# Working through an antibody Fv against human COQ4

The starting design is an antibody Fv that sits across helices and loops of human COQ4, a mitochondrial protein of ubiquinone biosynthesis. Every structure and binding effect here is a computed prediction, not a measurement.

Target: SDGAGPLYSHHLPTSPLQKGLLAAGSAAMALYNPYRHDMVAVLGETTGHRTLKVLRDQMRRDPEGAQILQERPRISTSTLDLGKLQSLPEGSLGREYLRFLDVNRVSPDTRAPTRFVDDEELAYVIQRYREVHDMLHTLLGMPTNILGEIVVKWFEAVQTGLPMCILGAFFGPIRLGAQSLQVLVSELIPWAVQNGRRAPCVLNLYYERRWEQSLRALREELGITAPPMHVQGLA

Starting design: VH: QVQLVQSGAEVKKPGASVKVSCKASGYTFTDYYMHWVRQAPGQGLEWMGYINPNSGGTYYAQNFKDRVTMTRDTSISTAYMELSRLRSDDTAVYYCAREGKTDYIWGSFDYWGQGTTVTVSS VL: DIVMSQSPSSLSASVGDRVTITCKSSQSVLYSRNNKNYLAWYQQKPGKSPKLLIYWASTRESGVPDRFSGSGSGTDFTLTISSLQPEDFATYYCQQYYSTYTFGQGTKLEIK

Predicted structure:
């Protein structure tokens, strides 16, 4: 129908040919210039349809995941009560999330809106994945440096199967020095893969209801083990 | 002390709408989901849906989703349920119920309002 | 939706009797991640709102007498009142809260 409004707020409808061109171009640009985060987003949106359907379907079958799909929670500075999070005990999920944001100098508000996903529910799923990515850093104990991001991408590739995560996991290491690459291959990838296989789908976690939960208790609930080393100093 | 106090009885004609309020006290209103449950005379309990009072997010039972609207006013700790296009079989007692926090994810209903009788007759 | 079936629909008993009420769900309400059954029991007296008795199939809510106990797992659940008191004559409902929220049809417990 020519009179219908957009499927969701920023949606840009594209043909299959246009999606193919955007996917190829964004993959090439992201590999050539890894600072093109906008190209990674385009790649995820144009190549992820089947994988997003699988993720959405498994979320529907999980009671907590289904709640998330129904309520559509968002993580941003406008939805977070930072004062409440600061008042939580040391070691709680919410307090450690704030510490992660502060230590790594990141903000939940920096993400571009989803544009190229042609299903409103799947668009929410990829947006939710982007918003909870920093929670995965917190859960895994990984900083936002290059090595930490690659480790998280290996975990995410195992967990989600998203093409952008698989590409990031395999091609991200090209940018590492020899010492970091050795540690990655020998220690960090096996750890990330093992935890990704063992843990339930982390998109099924309603993090906003769990701020008060001990991070240690949450890791135990998920079967996530401590990383074999601190990654922050290995750049 | 947790308390849920509902608005008074209503008599309505078919086709009208009714809005029932539920004022919460004794706890942080935005920390607990609020549910609505109705009970027709001589019948069992029927879940209608919930609202997350922190975000305003709602989920409606399939039987009601086209006719029910749940809202809240966090400044006065009050939840509302509005049912439109009333029929005679909507005659029931309508309850609000708070979802308890026993596992950080979701729970059963630990506190209930006193109920609001809605009578729909021509 | 998960359908909840209670039996019996009504029951007559005397003070001091042991009473059991059963509840069956159309699919399992056991959540594998935490091994908890998302099943609750409520008591409702005439003219009053329901009162939570038991959650997670077997955990008594604060203030509920020891004579009330719940058991079962998966799809089959039982509420037991070990020695009926005069105040226990009421209607009892089971409820699943695993996926959405549905109630059994109720069991009316009457004085014999």
């Amino acid at each position: 129908s020519d009179g219908a409004g957009p499927l969701y707020s920023h949606h840009l409808p594209t043909s299959p040919l246009q999606k193919g061109l955007l996917a190829a171009g964004s993959a090439a640009m992201a590999l050539y210039n890894p600072y093109r985060h906008d190209m990674v987003a385009v790649l995820g949106e144009t190549t992820g349809h089947r994988t997003l359907k699988v993720l959405r379907d498994q979320m529907r079958r999980d009671p907590e995941g289904a709640q998330i799909l129904q309520e559509r929670p968002r993580i941003s500075t406008s939805t977070l009560d930072l004062g409440k999070l600061q008042s939580l005990p040391e070691g709680s999920l919410g307090r450690e999330y704030l510490r992660f944001l502060d230590v790594n100098r990141v903000s939940p508000d920096t993400r571009a809106p989803t544009r190229f996903v042609d299903d409103e529910e799947l668009a929410y799923v990829i947006q939710r994945y982007r918003e909870v990515h920093d929670m995965l850093h917190t859960l895994l104990g990984m900083p936002t440096n290059i090595l930490g991001e690659i480790v998280v991408k290996w975990f995410e590739a195992v967990q989600t199967g998203l093409p952008m995560c698989i590409l990031g996991a395999f091609f991200g290491p090209i940018r590492l020095g020899a010492q970091s690459l050795q540690v990655l291959v020998s220690e960090l990838i096996p750890w990330a893969v093992q935890n990704g296989r063992r843990a339930p789908c982390v998109l099924n976690l309603y993090y906003e209801r769990r701020w008060e939960q001990s991070l240690r208790a949450l890791r135990e609930e998920l079967g996530i083990t401590a990383p074999p080393m601190h990654v922050q100093g290995l750049a | 002390q947790v308390q849920l106090v509902q608005s008074g009885a209503e008599v309505k004609k078919p086709g009208a709408s009714v809005k029932v309020s539920c004022k919460a006290s004794g706890y942080t209103f935005t920390d607990y989901y609020m549910h609505w449950v109705r009970q027709a005379p001589g019948q069992g309990l029927e879940w209608m849906g919930y609202i997350n009072p922190n975000s305003g997010g709602t989920y409606y039972a399939q039987n009601f989703k086209d006719r029910v609207t749940m809202t809240r006013d966090t400044s006065i700790s009050t939840a509302y349920m509005e049912l439109s296009r009333l029929r005679s079989d909507d005659t029931a007692v309508y309850y609000c119920a708070r979802e308890g926090k026993t596992d950080y994810i979701w729970g059963s209903f630990d506190y209930w309002g006193q109920g609001t009788t809605v009578t729909v007759s021509s | 939706d998960i359908v909840m079936s209670q039996s019996p629909s009504s029951l007559s008993a005397s003070v001091g009797d042991r009473v059991t009420i059963t509840c069956k769900s159309s699919q399992s309400v056991l959540y594998s991640r935490n091994n908890k059954n998302y099943l609750a029991w409520y008591q409702q007296k005439p003219g009053k709102s329901p009162k939570l008795l038991i959650y997670w199939a077997s955990t008594r809510e604060s203030g509920v007498p020891d004579r009330f106990s719940g058991s079962g797992s998966g799809t089959d659940f039982t509420l037991t009142i070990s020695s009926l008191q005069p105040e226990d004559f009421a209607t009892y409902y089971c409820q699943q809260y695993y996926s959405t929220y549905t109630f059994g049809q109720g069991t009316k417990l009457e004085i014999k």

Numbering runs sequentially along each chain. Heavy Tyr33, Tyr50 and Asn52 hydrogen-bond to target Glu71, while heavy Asp31 and Glu99 form salt bridges with target Lys84 and Arg209, respectively. Heavy Trp106 and light Tyr31 and Tyr98 gather around target Pro63, and heavy Tyr104 lies against target Arg210, Glu212 and Gln213. This design is our first reference.

## Design 1

Heavy Tyr50 goes to His, heavy Tyr59 to Asn and light Arg33 to Tyr. The old tyrosines touch target Glu71 and Gln70, respectively, and the arginine pairs with target Glu64 and Glu221.

Here's my read of the prediction: probably a large loss in affinity. No reliable pose emerges. Removing a positive charge from an acidic patch could hurt, as could disturbing the bond to target Glu71, but the effects can't be separated.

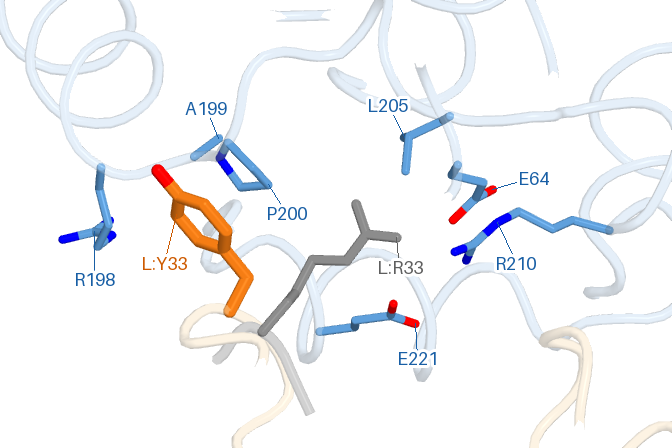
Light Arg33 to Tyr, with the old side chain gray, the new one orange and target residues, including Glu64, Arg210 and Glu221, blue. Throughout, dashed lines are the polar contacts of just the one model drawn; the discussion ignores those that don't recur across predictions.

## Design 2

Light Thr100, in CDR-L3 with no lasting target contact, goes to Tyr.

This variant is predicted to bind less avidly than the reference. The tyrosine finds no partner either. Elsewhere, heavy Thr58 gains a backbone hydrogen bond to target Gln70 and heavy Ile105 loses its own to target Arg209, a trade that doesn't clearly explain the drop.

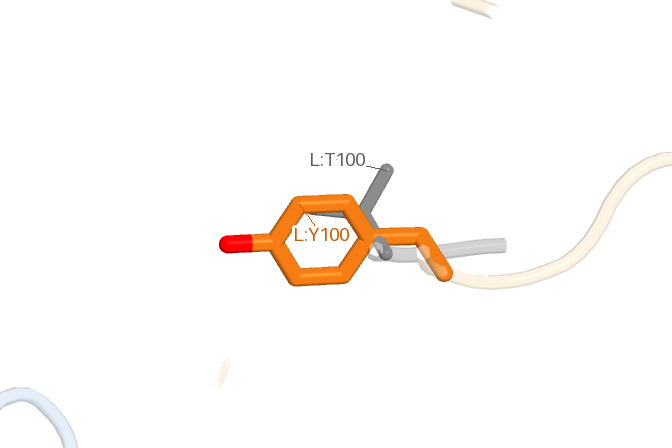
Light Thr100 to Tyr, with no target residue close enough to draw.

## Design 3

Heavy Tyr59 goes to Lys, heavy Lys65 to Gln and light Thr100 to Tyr. Only heavy Tyr59, in CDR-H2, touches the target, at Gln70; position 65 is framework.

After these mutations, the binder is predicted to gain affinity, and it becomes the reference. Heavy Lys59 still rests against target Gln70, and the heavy Thr58 backbone bond appears again. Since light Tyr100 alone is unfavorable, I infer that one or both heavy mutations help, though the contacts don't show how.

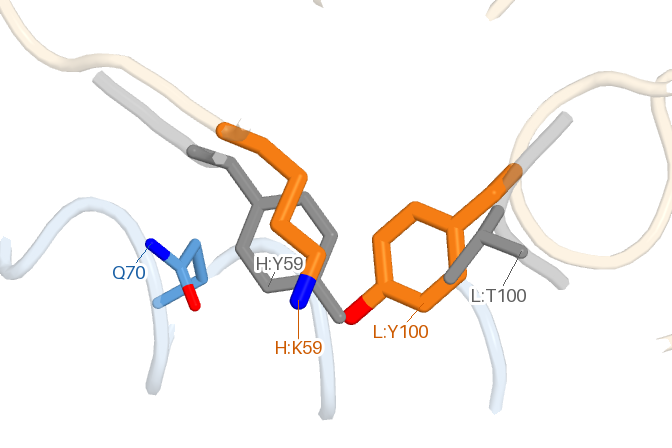
Heavy Tyr59 to Lys and light Thr100 to Tyr, with target Gln70.

## Design 4

In CDR-H3, heavy Asp103 goes to Asn, Ile105 to Phe and Ser108 to Tyr. Only the isoleucine has steady contacts, lying against target Glu64 and making a backbone hydrogen bond to target Arg209.

Bearing these mutations, the binder is expected to bind much less strongly. It can't be placed with confidence, so my guess that the added bulk disturbs the loop has no contacts to support it.

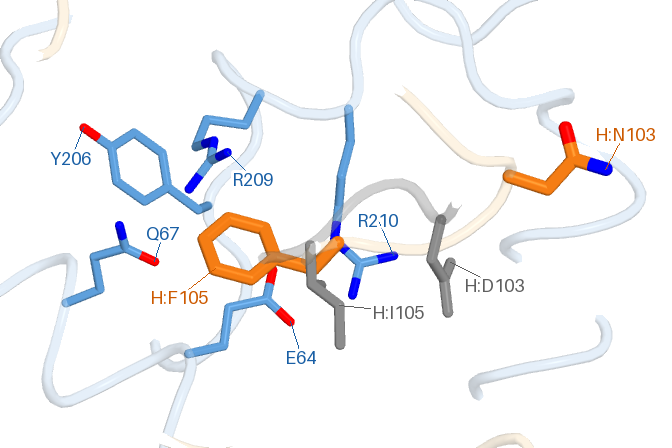
Heavy Ile105 to Phe and Asp103 to Asn, with target residues including Glu64, Arg209 and Arg210.

## Design 5

Heavy Thr102, in CDR-H3, goes to Pro, and light Tyr100 to Trp. Neither old residue holds a target contact.

The model suggests that this pair leaves affinity higher than before, making it the new reference. Light Trp100 settles against target Ala66 and Gln70, perhaps because its larger ring reaches a helix that threonine and tyrosine miss. Heavy Pro102 has no partner but may stiffen its loop, so either mutation could contribute. The gain comes despite heavy Lys101 losing a salt bridge to target Glu212 and heavy Ile105 losing its packing and backbone bond.

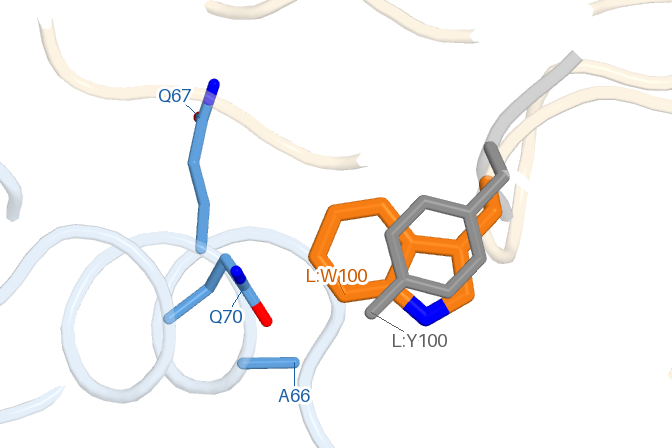
Light Tyr100 to Trp, with target Ala66, Gln67 and Gln70.

## Design 6

Heavy Tyr33 goes to Asn and heavy Ile105 to Asp. The CDR-H1 tyrosine hydrogen-bonds to target Gln67 and Glu71 and leans on Arg209; the isoleucine only grazes target Glu64 and Arg210.

Once both are in, binding is expected to decrease relative to the reference. Heavy Asn33 bonds to target Glu71 and Arg209, but the pose shifts, heavy Glu99 loses its salt bridge and heavy Tyr104 leaves target Glu212 and Gln213. Heavy Asp105 finds no partner. New hydrogen bonds may not repay the lost ring, and an acid near target Glu64 may be repelled.

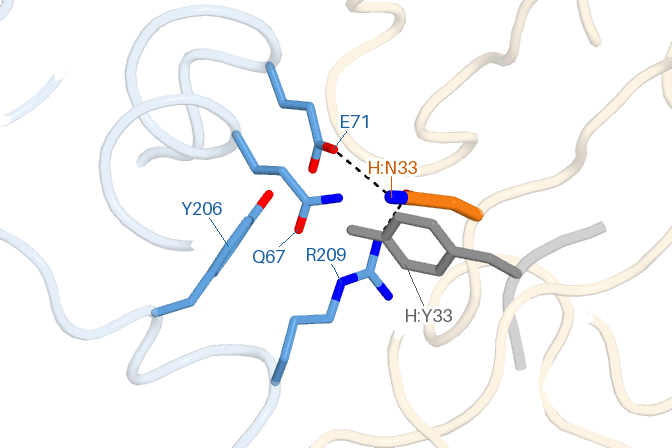
Heavy Tyr33 to Asn, with target Gln67, Glu71, Tyr206 and Arg209.

## Design 7

Heavy Asp103 goes to Asn and heavy Ser108 to Tyr, both at positions without steady contacts.

My read on this pair: probably no real difference in predicted affinity, so the reference stays. Neither new side chain engages the target. Heavy Tyr33 adds a hydrogen bond to target Tyr206 and heavy Tyr104 meets target Arg210, without evident benefit.

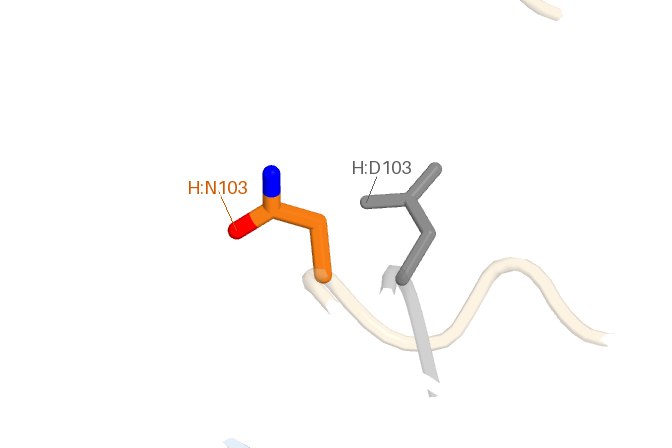
Heavy Asp103 to Asn, with no target residue within drawing range.

## Design 8

Heavy Ile105, which just brushes target Glu64 and Arg210, goes to Phe.

This variant is predicted to bind about as well as the reference, and isn't kept. The ring reaches target Glu221 while heavy Trp106 lets go of target Glu64, possibly an even trade. The mutations of design 4 thus look harmless when split up, so either their combination or the earlier background may explain that loss.

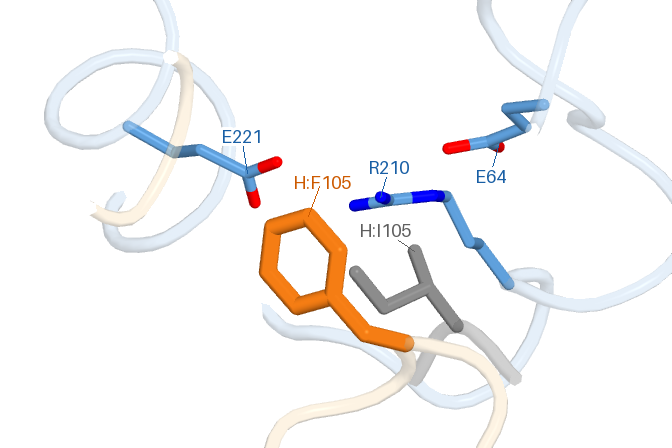
Heavy Ile105 to Phe, with target Glu64, Arg210 and Glu221.

## Design 9

Heavy Lys101 goes to Arg, heavy Pro102 to Tyr and light Trp100 to Tyr. Of the old residues, only the tryptophan engages the target, at Ala66 and Gln70.

After these mutations, the binder is predicted to show a large loss in affinity. Heavy Arg101 forms a salt bridge with target Glu212 and bonds to the target Arg209 backbone, and heavy Ile105 regains its early contacts, but neither new tyrosine finds a partner. I suspect that losing the tryptophan, the proline or both outweighs those additions.

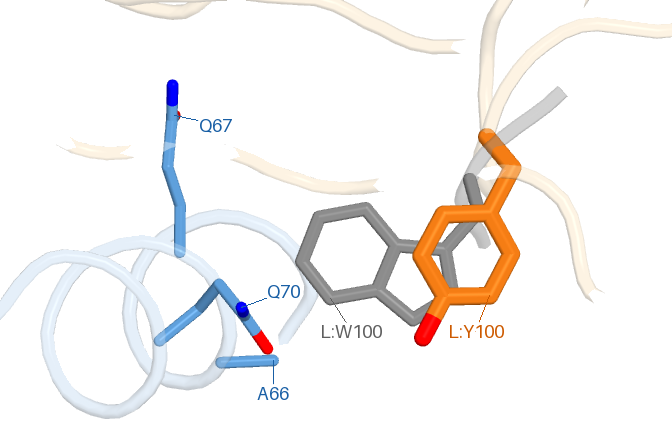
Light Trp100 to Tyr, with target Ala66, Gln67 and Gln70.

## Design 10

Heavy Ile105, still only skimming target Glu64 and Arg210, goes to Tyr.

Bearing this mutation, the binder is computed to bind slightly more strongly, and it becomes the reference. The tyrosine lies against target Glu221 and hydrogen-bonds to it, while heavy Tyr104 gains packing and a backbone bond with target Arg210. Light Arg33 also bonds to the target Asn204 backbone. Phenylalanine reaches the same glutamate without benefit, so the hydroxyl, a good donor for a carboxylate, plausibly supplies the small edge.

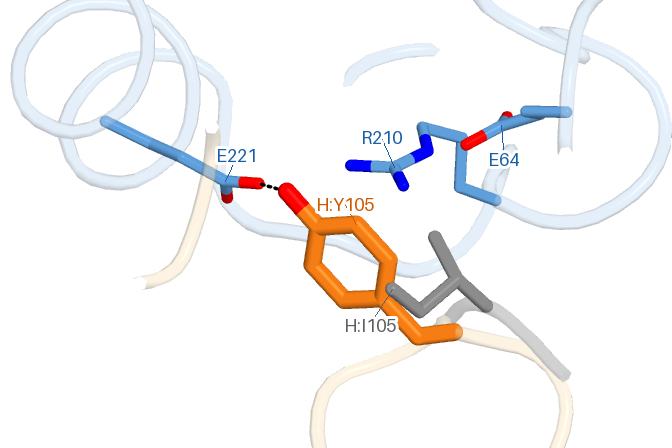
Heavy Ile105 to Tyr, with target Glu64, Arg210 and Glu221.

## Design 11

Heavy Asp103, which has no regular target partner, goes to Asn alone.

The model suggests that this leaves affinity where it was, and the reference stands. The asparagine grazes target Gln213, heavy Tyr33 gains contact with target Gln67 and Tyr206, and heavy Tyr104 loses its backbone bond. The charge here seems to matter little.

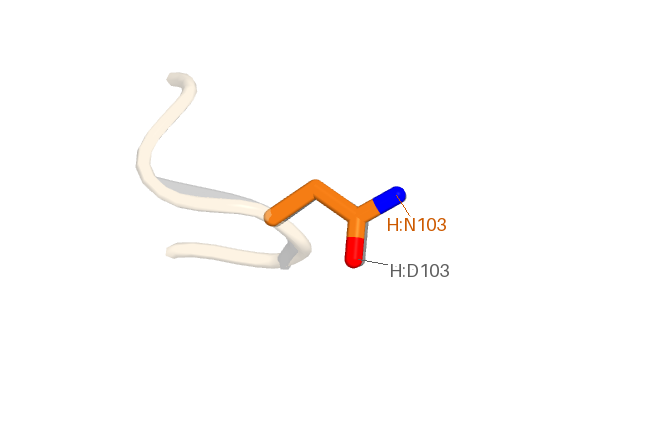
Heavy Asp103 to Asn, with no target residue near enough to show.

## Design 12

Heavy Ser55, in CDR-H2, goes to Thr, and heavy Ser108 to Tyr. Neither serine keeps contact with the target.

With this pair in place, binding is expected to decrease relative to the reference. Heavy Thr55 just reaches target Glu71, and heavy Tyr108 stays unengaged. Heavy Tyr104 loses both its packing and its backbone bond with target Arg210, so the cost may be indirect.

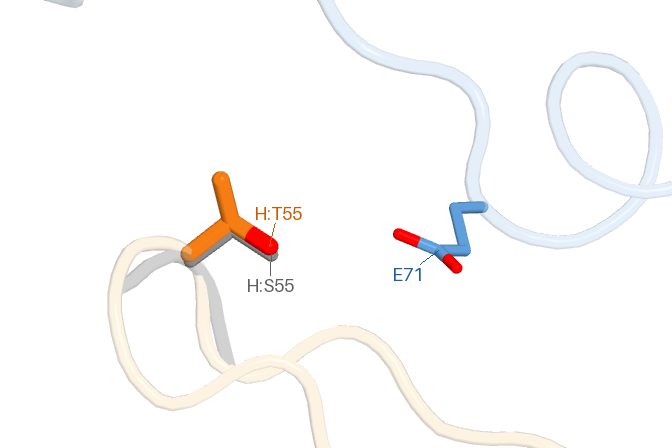
Heavy Ser55 to Thr, with target Glu71.

## Design 13

Heavy Pro102 goes to Thr, Asp103 to His and Ser108 to Tyr. None of the old residues has a stable target contact.

My read here: probably a slight loss in computed affinity. The replacements make no steady contacts either, and heavy Tyr33 loses its hydrogen bond to target Gln67. A looser loop without proline would fit, but that mutation isn't isolated.

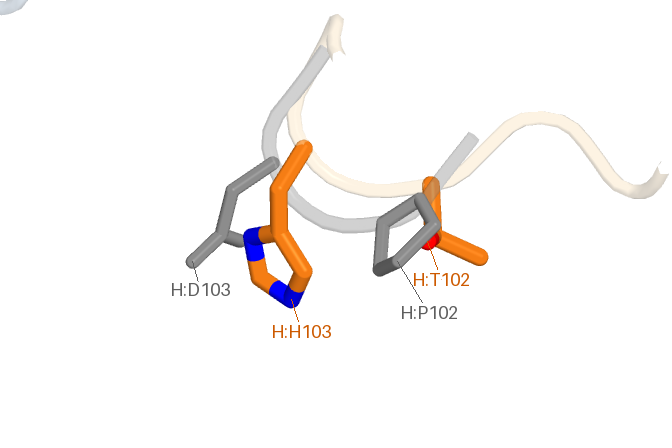
Heavy Pro102 to Thr and Asp103 to His, with no target residue close enough to draw.

## Design 14

Heavy Ser55 goes to Thr, heavy Asp103 to Asn and light Tyr97, in CDR-L3, to His. None starts with a steady contact.

This variant is expected to bind about as well as the reference, and isn't carried forward. Of the new residues, only heavy Asn103 even brushes the target, at Gln213. Heavy Trp106 trades target Pro63 for Gln67 and Tyr206, among other shifts that may cancel. Heavy Thr55 appears tolerable here, so I wouldn't blame it alone for design 12.

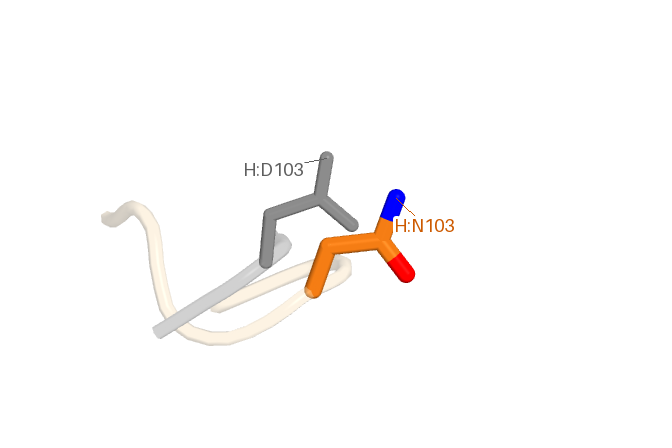
Heavy Asp103 to Asn, with no target residue in drawing range.

## What this target wants

Design 10 is the overall best, predicted to bind far better than the start. It carries heavy Lys59, Gln65, Pro102 and Tyr105, plus light Trp100.

Final design: VH: QVQLVQSGAEVKKPGASVKVSCKASGYTFTDYYMHWVRQAPGQGLEWMGYINPNSGGTKYAQNFQDRVTMTRDTSISTAYMELSRLRSDDTAVYYCAREGKPDYYWGSFDYWGQGTTVTVSS VL: DIVMSQSPSSLSASVGDRVTITCKSSQSVLYSRNNKNYLAWYQQKPGKSPKLLIYWASTRESGVPDRFSGSGSGTDFTLTISSLQPEDFATYYCQQYYSWYTFGQGTKLEIK

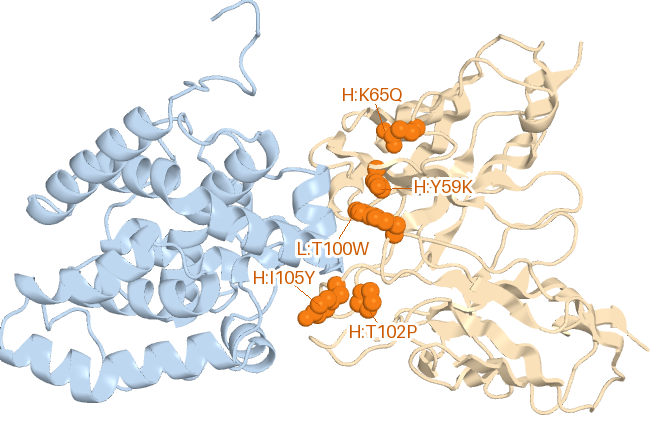
The whole final complex, with the target pale blue, the binder pale orange and side chains that differ from the start as orange spheres.

The predictions favor aromatic packing backed by hydrogen bonds. Along the target helix, that means heavy Tyr33, Tyr50 and Asn52 around target Glu71, light Trp100 against target Ala66, Gln67 and Gln70, and the rings of heavy Trp106 and light Tyr31 and Tyr98 at target Pro63. At heavy 105, a ring that can hydrogen-bond to target Glu221 is slightly preferred.

The favored design also matches charges: heavy Asp31 with target Lys84, heavy Glu99 with target Arg209, and light Arg33 with target Asp62 and Glu64. Heavy Lys59, Gln65 and Pro102 are worth keeping, though, like light Trp100, they are never tested alone.

The predictions argue against combinations that shrink heavy Tyr33, Tyr50 or light Trp100, remove light Arg33, or put an acid at heavy 105. Changing heavy Ser55, Asp103 or Ser108 brings no predicted gain, and extra polar contacts don't rescue the designs that give up the rings of heavy Tyr33 or light Trp100.